The target was 7,8-dihydroneopterin aldolase from Actinomycetota.

Target sequence: MDYEIQFNGIRFNSKHGVYSSEKERDQLFIIDLSIVSLLEEKFNDDIDQVINYEEVFNEVKKIMDSNPVDLIETLAKQIIDSMRRFDPKSVTVTIHKPQTIMSEYSDDISVSLRQSFE

Starting minibinder sequence: MRNKDDYPLTLTMHLKPNVTMDLLYKKKEGKAYIDIKDEDGKIVAKMFYDAKTKELSIEKFPDDNELVLKLAEILEEYIEKNIERIVEILNN

Predicted structure:
């Protein structure tokens, strides 16, 4: 049977973005992450039988704290790729930029990427 | 039926009204299918990218809301500028 781990509203202050001002000052990024995995038929309350929440968070933090990138699509792909070590069935990541420099036109820009694995 | 190598990507500009770009990259085909929608899900533009030929095409649909059309143009320009990089990211 499948189970889903959801992280909703993970907040990071990071310097990602195309413009030099974005690379010099922290901005708020909000991450939503969904990981679908297989739960063993004979689950026996063993932490080794489920994906470790803390390890998932640490992978996301490592990416968000890394050297600045231009496109949030890059962050989304990197986060999805980092989840492969957990052997998921699928991963969906959504990254929000509520402090976008386009704030005259937009309250938020978000990118959502989904990948299914074998 | 969706293939495991498909990459659905959604970009949303949260304005009043919201305008959303949905991109589906089909890795085995090397093709990206893009819908630009208003907040009701009405399609205002469709774009198609072929990574093998590097050709991008667009079909635009009428809309009464001039702001929606203007925001859709911003997303169209974003895709025109970045689609090759986005596809490279998704292929990697």
């Amino acid at each position: 049977m499948d189970y889903e781990i959801q992280f909703n509203g993970i907040r990071f202050n990071s310097k990602h973005g195309v413009y030099s001002s974005e690379k010099e000052r922290d901005q708020l990024f909000i991450i939503d992450l969904s990981i679908v995995s297989l739960l063993e038929e004979k689950f026996n309350d063993d932490i080794d039988q489920v994906i470790n929440y803390e390890e998932v968070f640490n992978e996301v933090k490592k990416i968000m704290d890394s050297n600045p990138v231009d496109l949030i699509e890059t962050l989304a792909k990197q986060i999805i790729d980092s989840m492969r070590r957990f052997d998921p069935k699928s991963v969906t990541v959504t990254i929000h930029k509520p402090q976008t420099i386009m704030s005259e036109y937009s309250d938020d820009i978000s990118v959502s990427l989904r990948q299914s694995f074998e | 039926m969706r293939n495991k190598d498909d990459y659905p990507l959604t970009l949303t500009m949260h304005l009043k009204p919201n305008v959303t770009m949905d991109l589906l990259y089909k890795k085995k085909e090397g093709k990206a299918y893009i819908d630009i929608k208003d907040e009701d899900g009405k399609i205002v533009a469709k774009m198609f990218y072929d990574a093998k030929t590097k050709e991008l095409s667009i079909e635009k649909f009428p809309d009464d809301n001039e702001l929606v059309l203007k925001l859709a143009e911003i997303l169209e320009e974003y895709i025109e500028k970045n689609i090759e990089r986005i596809v490279e990211i998704l292929n990697n």

Every structure and every change in binding described here was predicted by computation, and none was observed in an experiment.

We began with Arg85→Lys, and the prediction was that binding stayed about flat. In the binder's helix, arginine had formed a salt bridge with target Asp70 and rested against target Leu71. Lysine did both, so either long, positive side chain seemed to serve. We kept the starting design as the parent sequence.

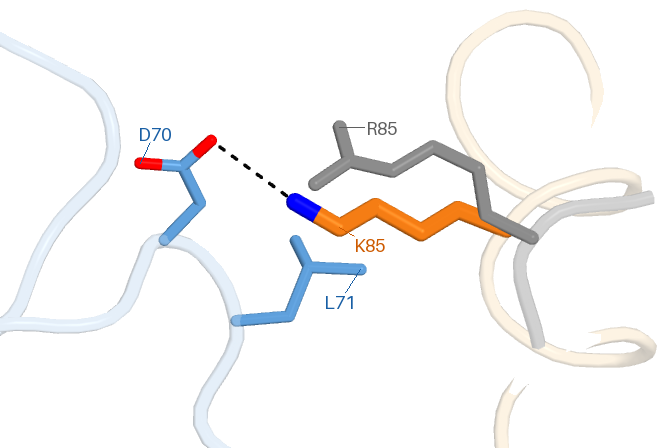
Arg85→Lys beside target Asp70 and Leu71, with the old side chain in gray, the new one in orange and target residues in blue. Throughout, dashed lines are the polar contacts of just the one model drawn; the text counts only contacts that most of the models share.

When Leu9→Ser was modeled, the stability of the complex was essentially unaffected. Leucine, in the binder's first strand, had lain against target Val111 and Leu113, whereas the small, polar serine only grazed target Arg114 and Gln115. The binder shifted and traded some backbone hydrogen bonds for new contacts, which may have made up the difference. The parent sequence stood.

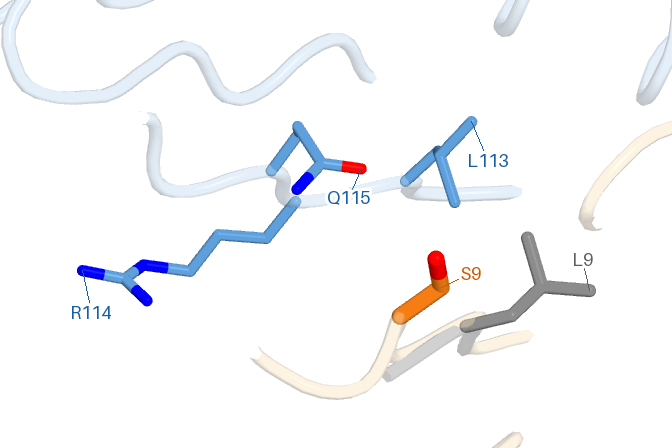
Leu9→Ser near target Leu113, Arg114 and Gln115, with the old binder laid onto the new pose.

The Leu11→Phe + Tyr78→Lys variant was predicted to be a weaker binder than the parent sequence. The strand's Leu11 had touched target Val111, and the helix's Tyr78 had hydrogen-bonded to target Glu73. The variant could not be placed reliably, so its contacts were unknown. Crowding by phenylalanine or loss of the tyrosine could have been responsible, and we kept neither mutation.

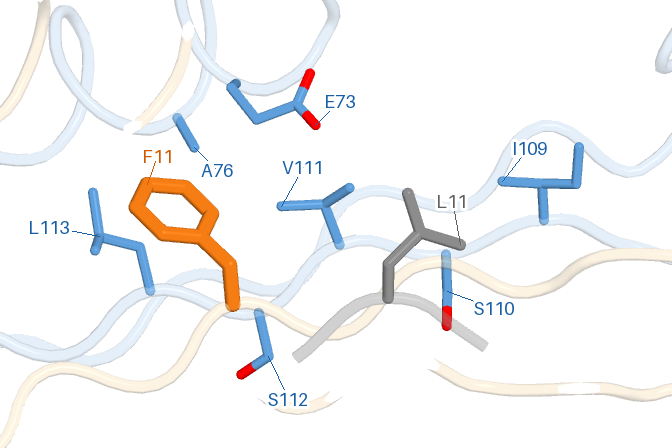
Leu11→Phe near target Glu73, Val111 and Leu113, with the variant laid onto the earlier pose.

Introduced into the binder's first strand, Pro8→Asp improved the predicted affinity. Aspartate kept proline's backbone hydrogen bond with target Arg114, though not its packing there, and binder Lys4 picked up target Phe117. A negative charge beside arginine was plausibly helpful, although no salt bridge appeared at this stage. This became the parent sequence.

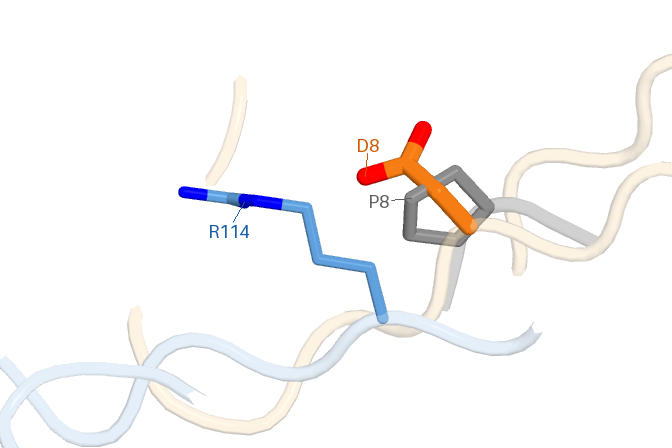
Pro8→Asp beside target Arg114.

With Arg2→Leu, modeled binding was far better. Neither side chain at this loop position held a steady contact with the target, so direct contacts did not explain the gain. The binder did move, bringing its Leu9 against target Gln115, its Leu11 against target Glu73, and its Thr10 into backbone pairing with target Arg114. We carried the mutation forward.

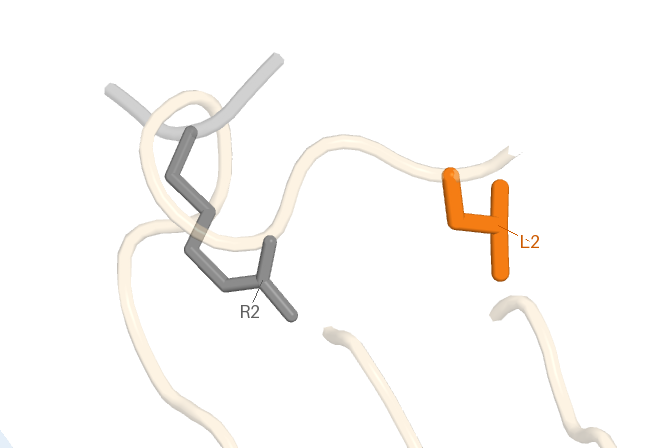
Arg2→Leu, with the old binder laid onto the new pose and no target residue close enough to draw.

The computed outcome of Thr10→Ser + Met13→Lys was a large loss of binding. In the binder's strand, serine preserved threonine's backbone bond to target Arg114. Methionine had covered target Ile109 and Val111, while lysine kept only the valine and formed a salt bridge with target Glu73. Placing a charge on that hydrophobic patch may have cost more than the bridge returned, but serine's poorer fit to a strand could also have mattered. Both were dropped.

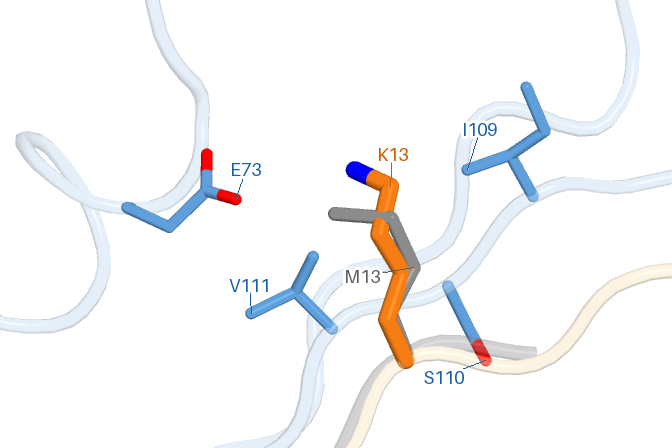
Met13→Lys among target Glu73, Ile109 and Val111.

For Leu11→Ile + Leu71→Lys, the call was that predicted binding went up. As the pose shifted, the strand's isoleucine kept target Val111 but gave up leucine's contacts with target Glu73 and Leu113. In the binder's helix, Leu71 had simply leaned on target Tyr105; lysine kept that contact, added a hydrogen bond to it, and formed a salt bridge with target Asp107. Binder Leu2 also now reached target Arg114 and Gln115. The mutations could not be credited separately, and both entered the parent sequence.

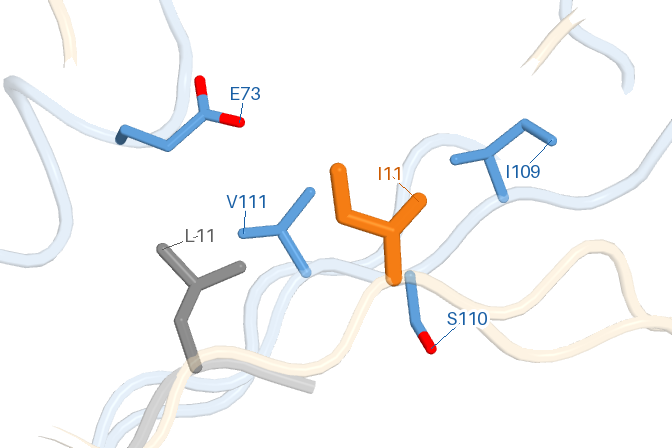
Leu11→Ile near target Glu73, Ile109 and Val111, with the old binder laid onto the new pose.

When Lys4→His + Thr12→Pro was modeled, the complex was destabilized. In the binder's loop, histidine retained lysine's contacts with target Phe117 and Glu118 and added a hydrogen bond to the Phe117 backbone. In the strand, however, proline lost threonine's backbone bond to target Ser110, and binder His14 let go of target Asp108 and Ile109. Proline has no amide hydrogen to donate, so disrupted strand pairing was a plausible cause, though untested alone. We discarded the pair.

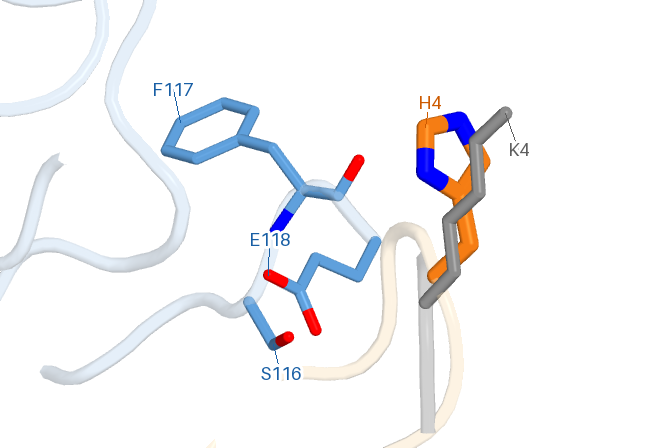
Lys4→His beside target Ser116, Phe117 and Glu118.

The Asn82→Thr variant came out as a far weaker binder in the prediction. This helix asparagine had only brushed target Leu71, and threonine made no lasting contact. Yet the binder slid along the target's strand, and its Leu2 and Lys4 lost contacts. Perhaps a beta-branched residue sat poorly in the helix, but the local contacts could not account for so large an effect. Asn82 stayed.

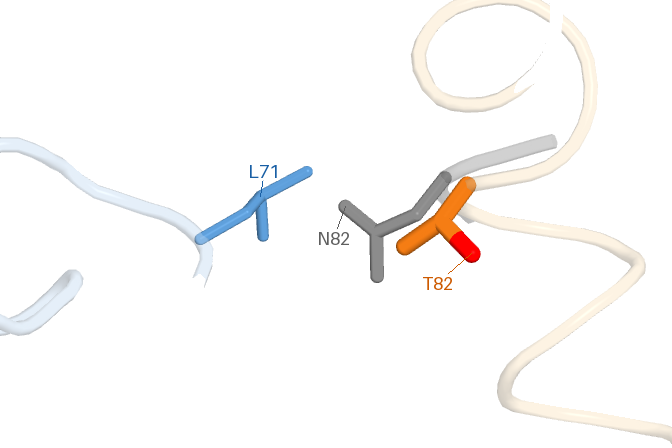
Asn82→Thr near target Leu71.

Introduced on its own, Ile11→Asn severely compromised the predicted affinity. Both side chains touched target Val111 from the binder's strand, so the difference probably lay in their chemistry. A polar amide against a hydrophobic surface gives up water with little in return. We retained isoleucine.

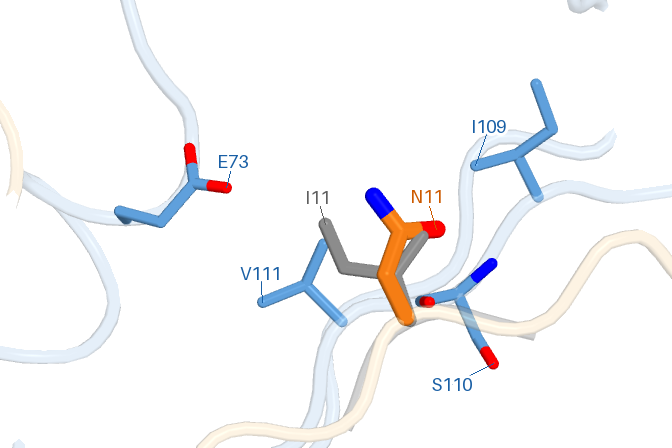
Ile11→Asn near target Glu73, Ile109 and Val111.

With Leu9→Lys + Thr12→Leu, both in the binder's strand, computed binding was far worse. Lysine kept leucine's contact with target Leu113 but lost target Glu73. Leucine at position 12 hardly reached the target, and the backbone bond to target Ser110 disappeared, as it had with proline. That recurring loss suggested a role for Thr12, although the new charge might also have hurt. Neither was kept.

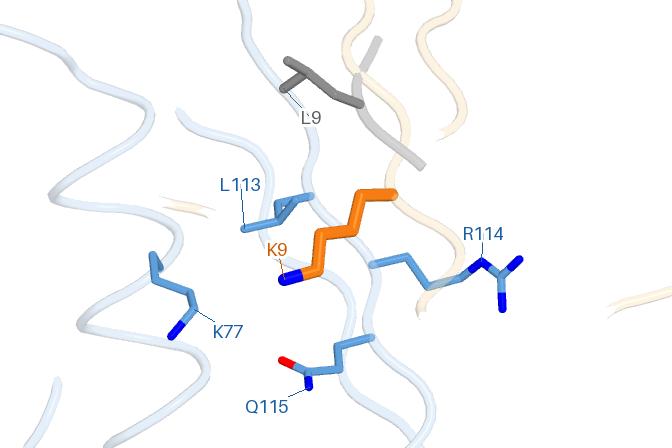
Leu9→Lys near target Lys77, Leu113 and Arg114, with the old binder laid onto the new pose.

The predicted outcome of Leu15→Lys was no real change in binding. This loop leucine had touched target Asp107 and hydrogen-bonded to it through the backbone. Lysine instead bonded to the backbone of target Glu104 and lay along target Tyr105, Ser106 and Asp107. The exchange looked roughly even, and the parent sequence was unchanged.

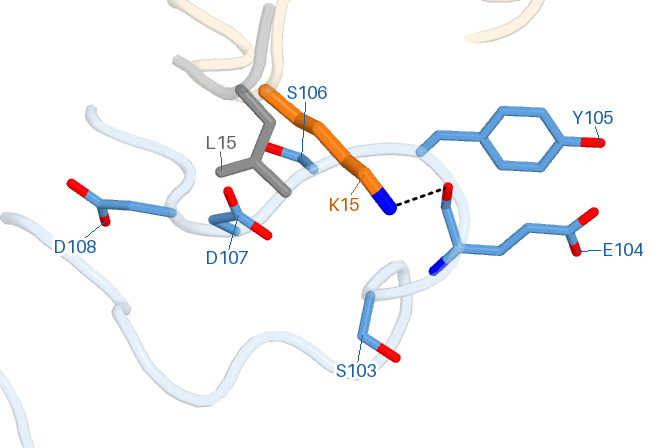
Leu15→Lys beside target Glu104, Tyr105, Ser106 and Asp107.

For Leu2→Ile, the model's call was that binding went down. The binder's leucine had spanned target Arg114 and Gln115, while isoleucine, which branches closer to the backbone, reached only Arg114. Shape apparently mattered here as well as hydrophobicity, and leucine stayed.

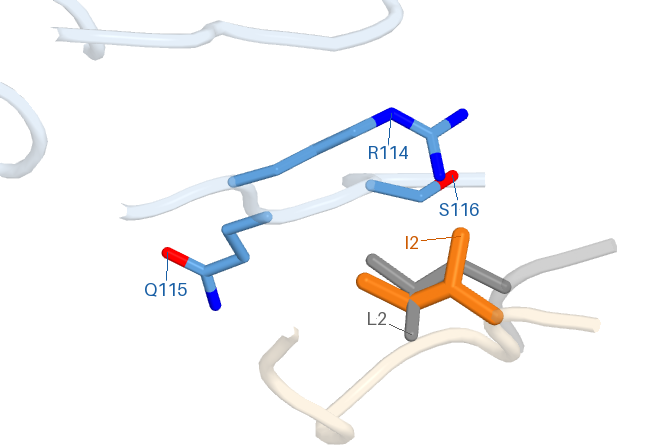
Leu2→Ile near target Arg114, Gln115 and Ser116.

When Tyr7→Asn was modeled, the complex was strongly destabilized. From the binder's strand, tyrosine had contacted target Lys77, Leu113 and Gln115, also hydrogen-bonding to the last. The shorter asparagine held none of these. The pose shifted, and binder Leu2 and Asp8 lost contacts too, suggesting that the ring had anchored this end of the strand. We kept tyrosine.

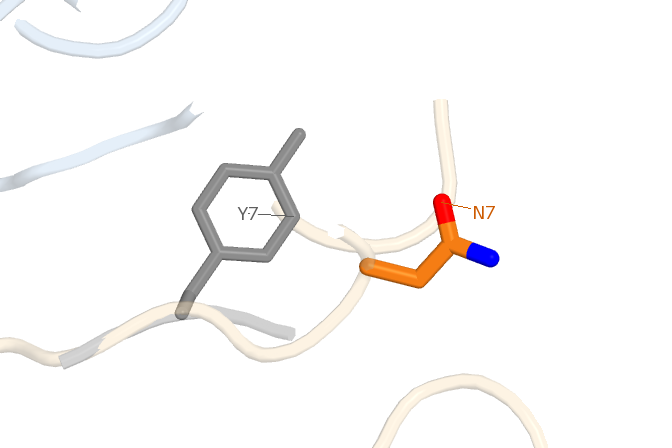
Tyr7→Asn, with the old binder laid onto the new pose and no target residue close enough to draw.

The Leu15→Ala + Tyr78→Phe variant was expected to bind far more weakly than the parent sequence. It yielded no trustworthy pose to inspect. Alanine shortened the loop side chain that had touched target Asp107, and phenylalanine lacked the hydroxyl with which the helix tyrosine could bond to target Glu73. Both variants lacking Tyr78 had now fared poorly, but each carried a second mutation, so its role remained an inference. We dropped the pair.

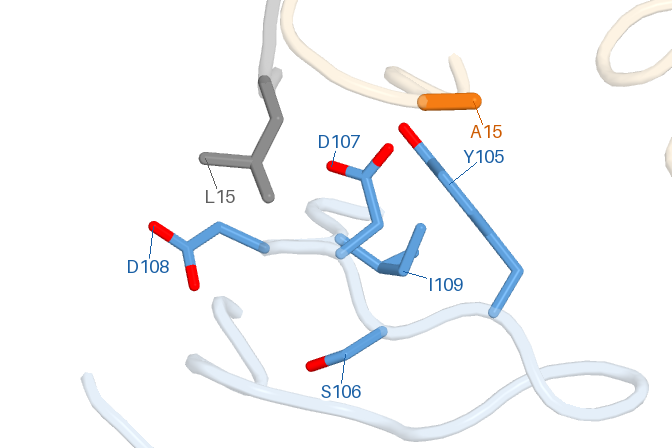
Leu15→Ala near target Tyr105, Ser106 and Asp107, with the variant laid onto the earlier pose.

Introduced into the binder's helix, Ile89→Leu left the predicted affinity about the same. Leucine preserved isoleucine's packing against target Thr74 and Lys77 and added target Glu73, with no evident benefit. Either shape seemed acceptable, and the parent sequence remained.

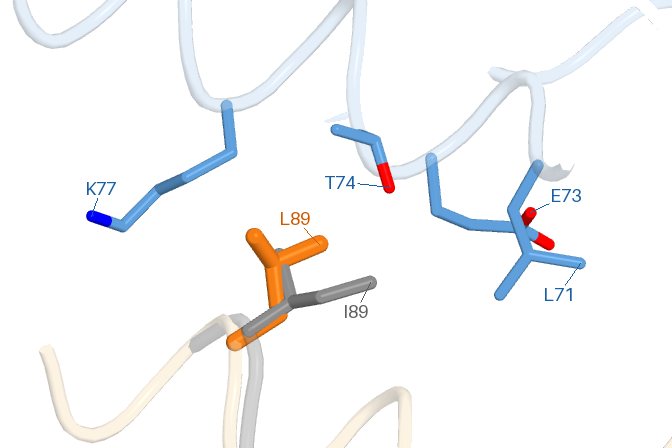
Ile89→Leu against target Glu73, Thr74 and Lys77.

With Asp5→Ala + Leu9→Ile, modeled binding was much worse. The binder's loop aspartate had only skimmed target Gln115 and Ser116, and alanine made no steady contact. In the strand, isoleucine kept target Leu113 but exchanged target Glu73 for Gln115. The pose moved, and binder Leu2 and Lys4 lost contacts. Either mutation could have prompted the shift, and neither was kept.

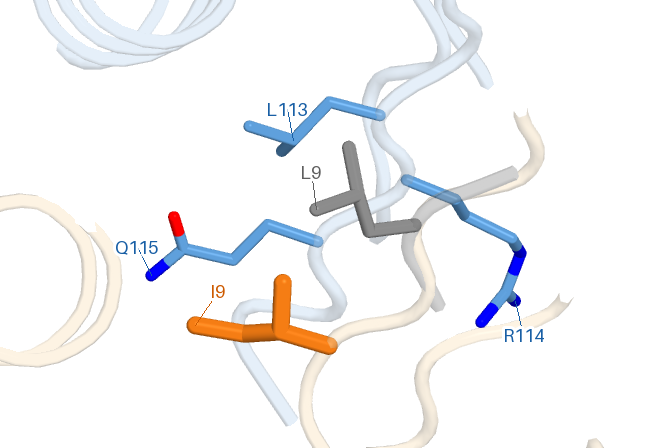
Leu9→Ile near target Leu113, Arg114 and Gln115, with the old binder laid onto the new pose.

The best design was therefore the one from the seventh round, carrying Arg2→Leu + Pro8→Asp + Leu11→Ile + Leu71→Lys. It was predicted to bind far better than the start, with a confidently modeled interface in which binder Asp8 did form a salt bridge with target Arg114.

Final sequence: MLNKDDYDLTITMHLKPNVTMDLLYKKKEGKAYIDIKDEDGKIVAKMFYDAKTKELSIEKFPDDNELVLKKAEILEEYIEKNIERIVEILNN

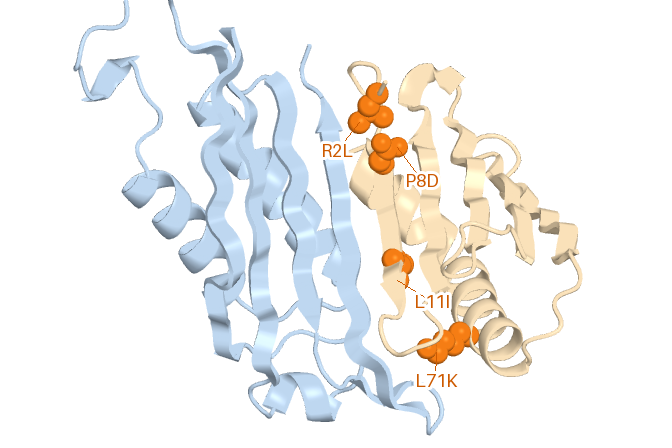
The whole final complex, with the target in pale blue, the binder in pale orange and side chains that differ from the start as orange spheres.

Taken together, the predictions favored a binder strand paired with the target's strand, with binder positions 8, 10, 12 and 14 making backbone bonds to target Arg114, Ser112, Ser110 and Asp108. Along that stretch they favored leucine at binder position 2, tyrosine at 7, aspartate at 8 facing target Arg114, and a hydrophobic residue at 11 against target Val111. Less certainly, they favored keeping binder Thr12 and Met13.

From the binder's helix, the favored design offered Lys71 to target Tyr105 and Asp107, and Tyr78 to target Glu73, though neither was tested alone. Arginine or lysine served at binder position 85 opposite target Asp70, and isoleucine or leucine at 89 against target Thr74 and Lys77. The predictions argued against asparagine at binder position 7 or 11, isoleucine at 2 and threonine at 82, and more tentatively against a charge at 13 or any replacement that broke the backbone pairing at 12.